The target was a eukaryotic 14-3-3 domain-containing protein: MDRDSLVFLAKLAEQAERYDEMVDHMKAVANNHNVELTVEERNLLSVAYKNVIGSRRASWRVISSIENKGDSERSEHIKAYRQKIEGELVDICNDILTIIENNLIPNSSSEEGKVFYYKMKGDYHRYLAEFQVDDERKESSDKALESYKQASTIAMAELPPTHPIRLGLALNFSVFYYEILNSPDRACNLAKQAFDDAIAELDTLSEESYKDSTLIMQLLRDNLTLWTSDQEPDNADANQGDMNVQDVE

The starting design was a 90-residue minibinder: MNKKKTMLEVLLDVGKEHFDPEEYAQFKEGMDELIAEAEASESDRYSYSEAEAEVRKVLAGVPPNSPNSEEVKAKILKRAKRLYDLLQLL

The two are predicted to dock like this:
């Protein structure tokens, strides 16, 4: 099937909310060696995998919550079901990480594209770290950190601080510090610096992207507000693990 | 932080900028209800088709008072799709 037909079918699958098919179509586009994805194709691939992984992440949180309530009568069934979901999370993350490393990063000719793909690499390693423990968690966490730092180095050198991709990277990298590394100070400092840098250069906003940029800046501010209230003595235990933290799924 | 609530608040601002005052008052009433419902939810995910249907229902409840009323409604729905797409990339 030709590339334009695959992209058209991916758009139909998105509208029909058939995200497994959307992934299949965009994966077929991405696996064409020596072919750089367009911005549209890159975005469709990202949306497809975010939806497929997102449903499993949500399922995992539900089953983990049930497991933590301690129903000893059915505890082995609950554990087996959580492990099945974890197997799916691993398979999906490894699938997209392989495509990013073998096809997307090597074929990207633009600095914006490289930032996007290194951010994705960080995101999917972070999703692995969300449920992993001990050595596996450390390995995934280290790979997420390395990927986000690589994306940040390129973004800070090549993109204005108001660029939606640079802001989205800062959003997700700060969530990584907060949720995975348990480093609220580093999370807040990163989010605050990204927000303040964007405010200082508002004149770099393009007419095309200013609404995107300001939305992401609002999300950064919302996380800062949430995380600062978590650091107050009255709120520390009440907010752990049950507040909505903004990220790009 | 609640992505659906944030998106709905941005749409309310679009309405404030473009609807006449009587249209906006009606739009705001419906959108405030959706925002309150989104705030009460603990999920950080939302279905675009469900959110679009909710916004369309609010817009259908806005009686046209100005000649550009339908153009503004279309602008709000187009913006809703753009915001959803951006949130998916973040």
């Amino acid at each position: 099937m030709d590339r334009d037909s695959l992209v058209f079918l991916a758009k139909l699958a998105e509208q029909a909310e058939r995200y497994d098919e959307m992934v299949d179509h965009m994966k077929a586009v991405a696996n064409n060696h020596n072919v750089e994805l367009t911005v549209e194709e890159r975005n469709l691939l990202s949306v497809a995998y975010k939806n497929v992984i997102g449903s499993r992440r949500a399922s995992w949180r539900v089953i983990s919550s049930i497991e933590n309530k301690g129903d000893s009568e059915r505890s082995e069934h609950i554990k087996a079901y959580r492990q099945k979901i974890e197997g799916e999370l691993v398979d999906i993350c490894n699938d997209i990480l392989t495509i990013i490393e073998n096809n997307l990063i090597p074929n990207s000719s633009s600095e914006e594209g490289k930032v996007f793909y290194y951010k994705m690499k960080g995101d999917y390693h972070r999703y692995l770290a969300e449920f992993q423990v001990d050595d596996e968690r450390k390995e995934s966490s280290d790979k997420a950190l390395e990927s986000y730092k690589q994306a940040s180095t390129i973004a800070m050198a090549e993109l204005p601080p108001t660029h939606p991709i640079r802001l989205g990277l800062a959003l997700n990298f700060s969530v990584f510090y907060y949720e995975i590394l348990n480093s609220p100070d580093r999370a807040c400092n990163l989010a605050k610096q990204a927000f303040d840098d964007a405010i200082a250069e508002l004149d770099t906003l393009s007419e095309e992207s200013y609404k995107d940029s300001t939305l992401i800046m609002q999300l950064l501010r919302d996380n800062l507000t949430l995380w600062t209230s978590d650091q107050e003595p009255d709120n520390a235990d009440a907010n752990q693990g049950d507040m909505n933290v903004q990220d790009v799924e | 932080m609640n992505k659906k609530k944030t998106m709905l608040e941005v749409l309310l601002d679009v309405g404030k900028e473009h609807f006449d005052p009587e249209e906006y008052a009606q739009f705001k009433e419906g959108m405030d209800e959706l925002i309150a419902e989104a705030e009460a939810s603990e999920s950080d995910r939302y279905s675009y088709s469900e959110a679009e249907a909710e916004v369309r229902k609010v817009l259908a409840g806005v009686p046209p008072n100005s000649p550009n009323s339908e153009e503004v409604k279309a602008k709000i729905l187009k913006r809703a799709k753009r915001l959803y797409d951006l949130l998916q990339l973040l």

The site lay among the target's helices, where nonpolar L171, L215, I216 and L219 were accompanied by charged E207, E208, K211 and D212, and it extended to N43, K119 and N172. The starting binder met it mainly through helix 4, with help from helix 1, and also touched the target's acidic C-terminal tail. None of these binders was made or assayed, so all structures and binding effects are predictions. Each mutant was compared with the template, meaning the best design up to that point.

T6W, in binder helix 1, was inferior to the starting design by the score. The small threonine had rested against target L219, whereas the tryptophan mutant could not be placed reliably on the target. A bulky indole may not have fitted there, and T6 was kept.

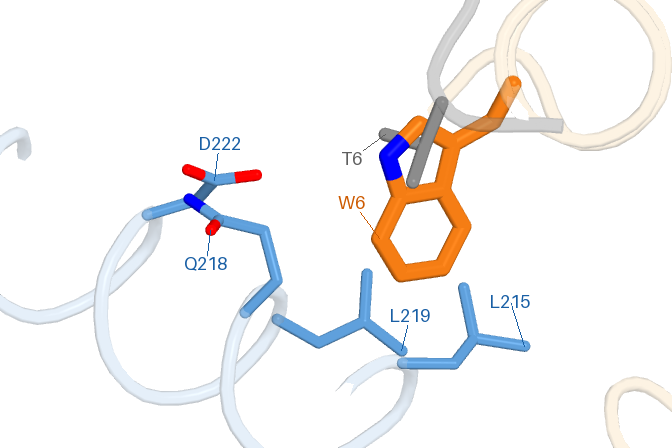
Binder mutation T6W, with the old side chain in gray, the new one in orange, and target L215, Q218, L219 and D222 in blue. Throughout, dashed lines are the polar contacts of just the one model drawn; the text counts only contacts that most of the models share.

L90Q, at the binder's C terminus, gave a far poorer predicted binder. Leucine had packed against target I216 and V248 while its backbone formed hydrogen bonds with target K119 and N172. With glutamine, the binding mode was uncertain. Glutamine offers the same backbone atoms, so the nonpolar side chain may have been what held them in position.

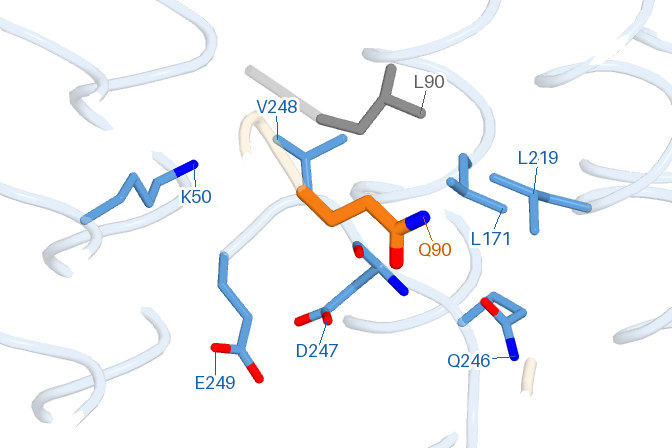
L90Q laid onto the template's pose, with target K50, L171, L219 and Q246 to E249.

S49E, in binder helix 3, was far inferior by the score. Serine had made a hydrogen bond to target E17, and the mutant yielded no dependable model of the complex. Repulsion was a plausible cause, since a neutral hydrogen-bond donor facing a carboxylate had become a carboxylate itself. The starting design remained the template.

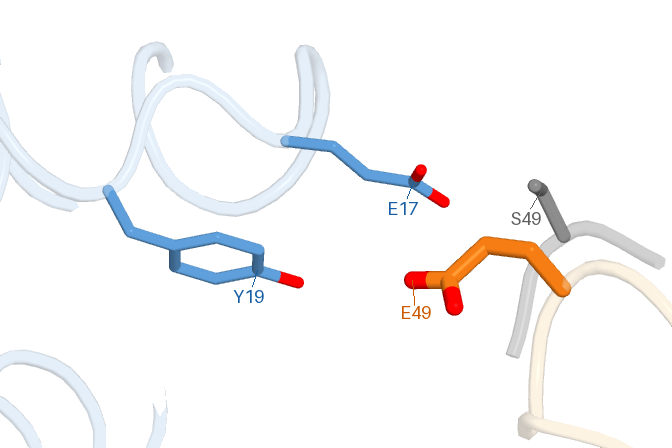
S49E superimposed on the template's pose, beside target E17 and Y19.

K3F, in binder helix 1, produced a far better predicted binder. Lysine had engaged D247 in the target's tail through packing, a salt bridge and a hydrogen bond to its backbone. Phenylalanine lay against target L219 instead. Binder M1 also gained contact with target L171, and binder V10 with target L215, although binder E17 came near the like charge of target E207. Nonpolar packing on the helices was probably worth more than an ion pair with a tail that may be mobile. This mutant became the template.

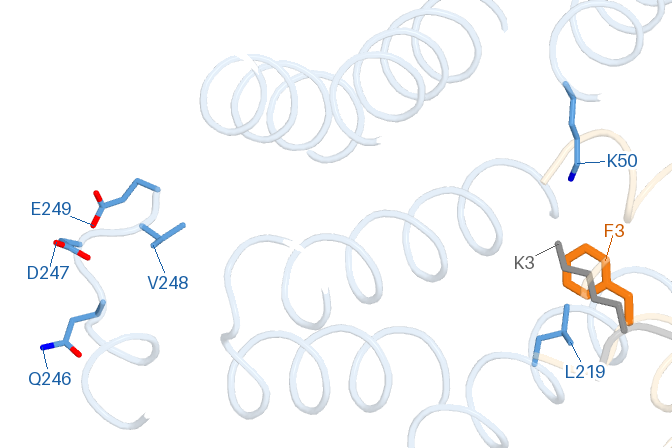
K3F with target K50, L219 and Q246 to E249.

R79M, in binder helix 4, was superior to the K3F template by the score. In that template, arginine had leaned on target E208 and K211, hydrogen-bonded to the E208 backbone and formed a salt bridge with target D212. Methionine kept only the packing, but salt bridges appeared between binder K75 and target E207, and between binder R82 and target E208, which also packed together. A flexible, uncharged side chain may have filled the space while letting its neighbors pair with the acidic patch. K3F/R79M was carried forward as the template.

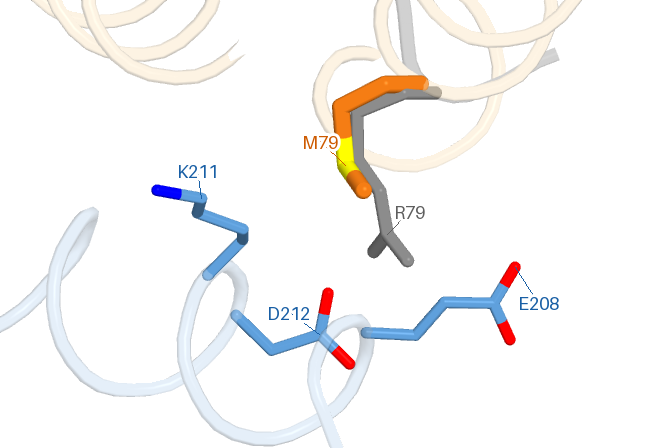
R79M with target E208, K211 and D212.

With L90R, at the end of the binder chain, predicted binding was far poorer. The template's leucine touched target I216, with its backbone bonded to target K119 and N172, but no trustworthy placement emerged for the arginine mutant. Together with L90Q, this suggested that the position needed a nonpolar side chain, and leucine stayed.

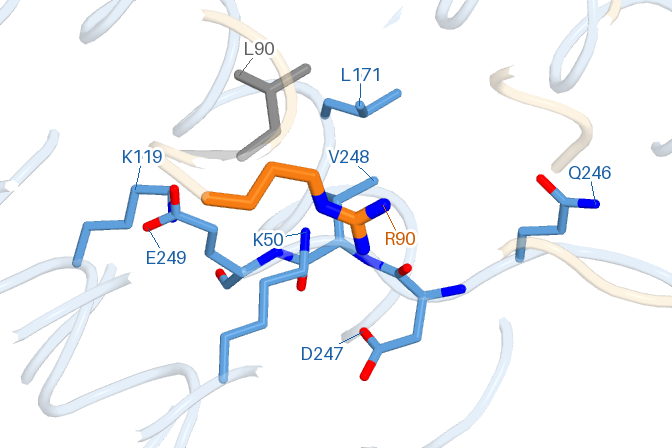
L90R overlaid on the template's pose, with target K50, K119, L171 and Q246 to E249.

V55L, in binder helix 3, was about level with the template by the score. Neither valine nor the slightly larger leucine made lasting contact with the target, and the mutation was not retained.

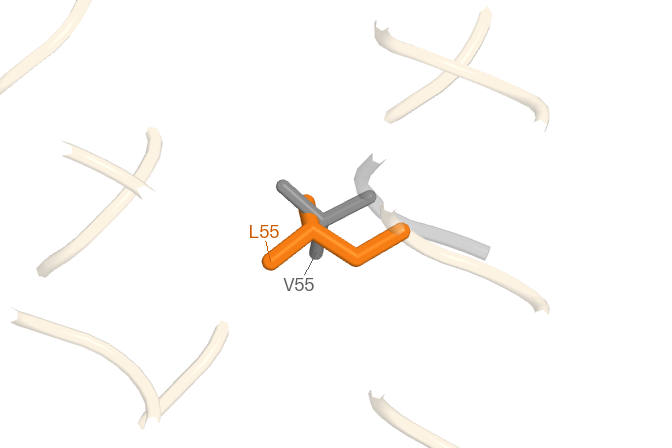
V55L, with no target residue near enough to draw.

E29V, in binder helix 2, left predicted binding essentially unchanged and was also set aside. It exchanged a charge for a nonpolar group, but neither side chain consistently reached the target, which probably explained the indifference.

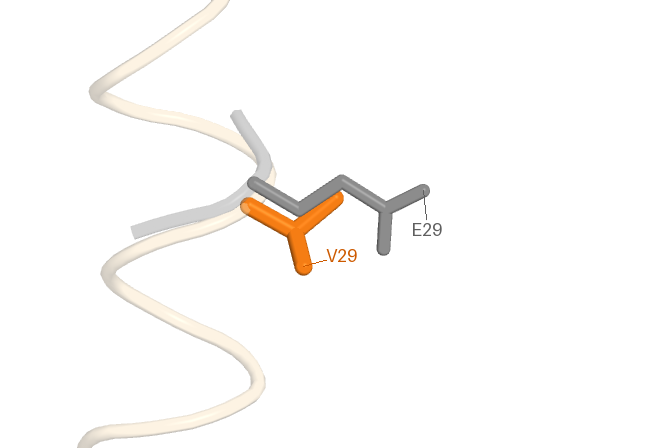
E29V, with no target residue within drawing range.

P64E, in a binder loop, was neither superior nor inferior to any clear degree. Replacing proline can loosen a backbone, but this position had no stable target contact before or after. The template kept its proline.

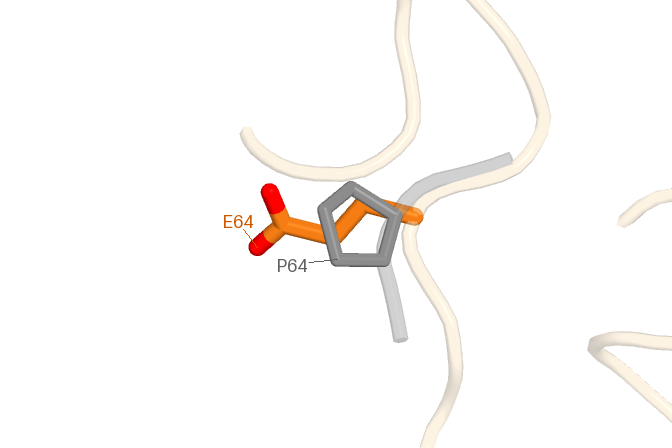
P64E, with no target residue close enough to appear.

F3Y, in binder helix 1, gave a predicted binder comparable to the template. Tyrosine sat against target L219 just as phenylalanine had, suggesting that the aromatic ring supplied the useful contact and the hydroxyl added little. F3 was retained.

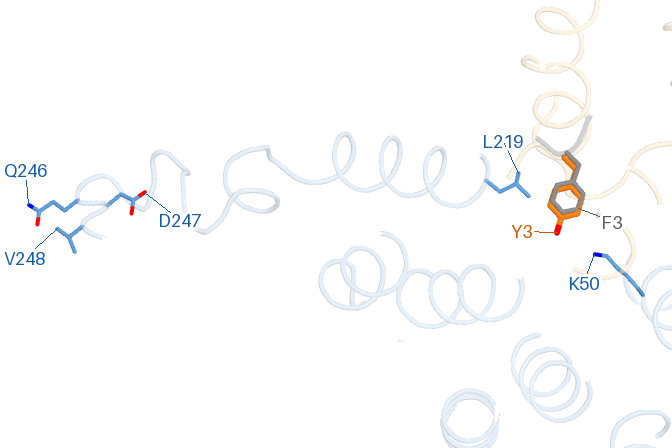
F3Y with target K50, L219, Q246, D247 and V248.

E17D, in binder helix 1, made little difference by the score. Like glutamate, aspartate formed a salt bridge with target K211 while lying near the negative charge of target E207. Elsewhere, binder R82 stopped packing against target D212. Shortening the acid apparently preserved the balance of attraction and repulsion, and the template stood.

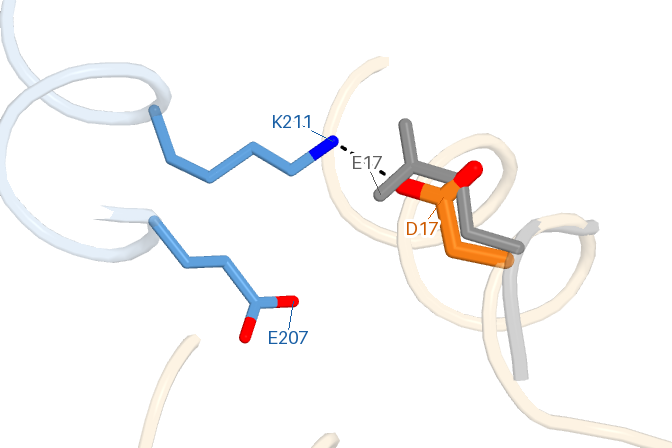
E17D with target E207 and K211.

S41D, in a binder loop, roughly matched the template in predicted binding and was not adopted. Neither residue held a contact with the target. Binder E9 came close to the similarly charged target D222, at no evident cost.

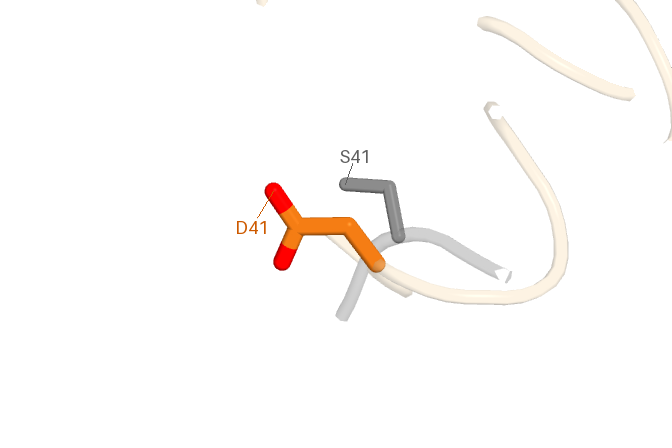
S41D, with no target residue near enough to show.

L83V, in binder helix 4, was far inferior by the score. Leucine had packed against target L215, which the shorter valine only grazed. Binder helix 1 lost contacts too: F3 with target L219, T6 with target Q218, and V10 with target K211. A new hydrogen bond from binder R82 to the backbone of target E208 did not compensate. Leucine's reach may have helped to seat both helices, and it was kept.

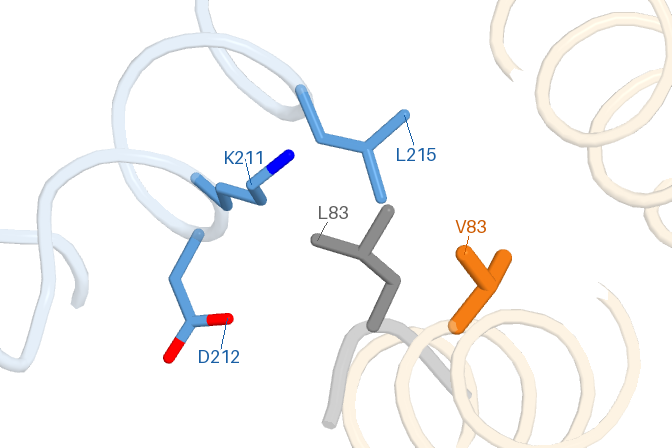
L83V with target K211, D212 and L215.

L89K, near the end of binder helix 4, made a much poorer predicted binder and was discarded. Lysine still touched target N43, so that contact did not explain the result. Farther away, binder H18 lost its hydrogen bond and binder K75 its salt bridge to target E207, and binder E17 moved away from the same residue. Binder R82 gained a hydrogen bond to the target E208 backbone, and binder L83 met target K211. The added charge may have shifted how the binder sat in the site.

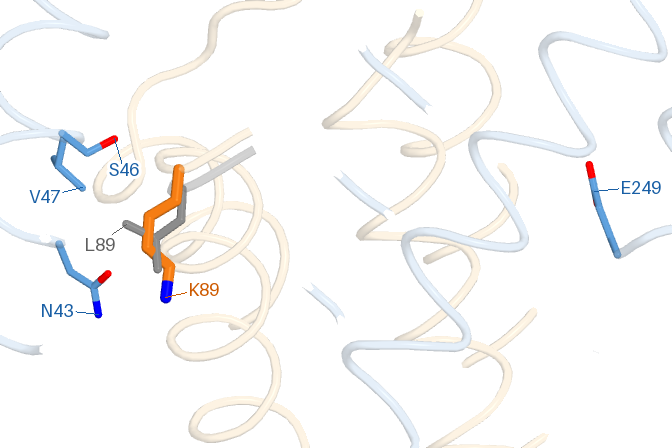
L89K with target N43, S46, V47 and E249.

L89I, at the same position, was on a par with the template by the score. Isoleucine preserved the contact with target N43 and added one with target F116. Set beside L89K, this suggested that nonpolar character mattered more here than the exact branching. The template was left unchanged.

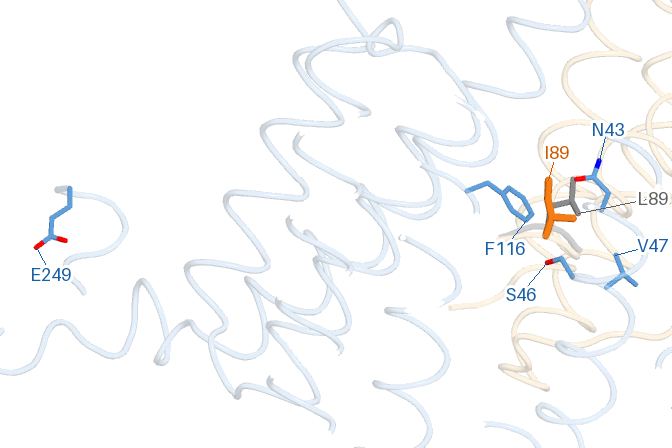
L89I with target N43, S46, V47, F116 and E249.

The best design overall was K3F/R79M, a far better predicted binder than the start, with a confidently modelled interface: MNFKKTMLEVLLDVGKEHFDPEEYAQFKEGMDELIAEAEASESDRYSYSEAEAEVRKVLAGVPPNSPNSEEVKAKILKMAKRLYDLLQLL

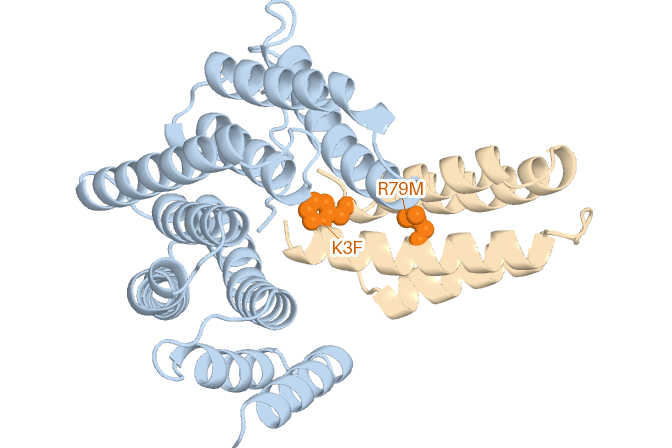
The whole final complex, with the target in pale blue, the binder in pale orange and the side chains changed by K3F/R79M as orange spheres.

The predictions favored a binder that covered target L171, L215, I216 and L219 with nonpolar side chains. Near the binder's N terminus, that meant M1, V10 and an aromatic ring at position 3, either phenylalanine or tyrosine, along with the compact T6. At the other end, it meant L83, L86, L87 and L90, whose backbone also bonded to target K119 and N172. Leucine or isoleucine suited position 89, beside target N43. At the target's charged patch, methionine was preferred to arginine at binder position 79, with binder H18 and K75 pairing with target E207, and binder R82 with target E208 and D212.

The predictions argued against great bulk at binder position 6, a shorter side chain at 83, a positive charge at 89, polar or charged residues at 90 and, at least in the starting design, an acid at 49 facing target E17. Mutations at positions 29, 41, 55 and 64, which lacked steady contact with the target, offered no predicted gain.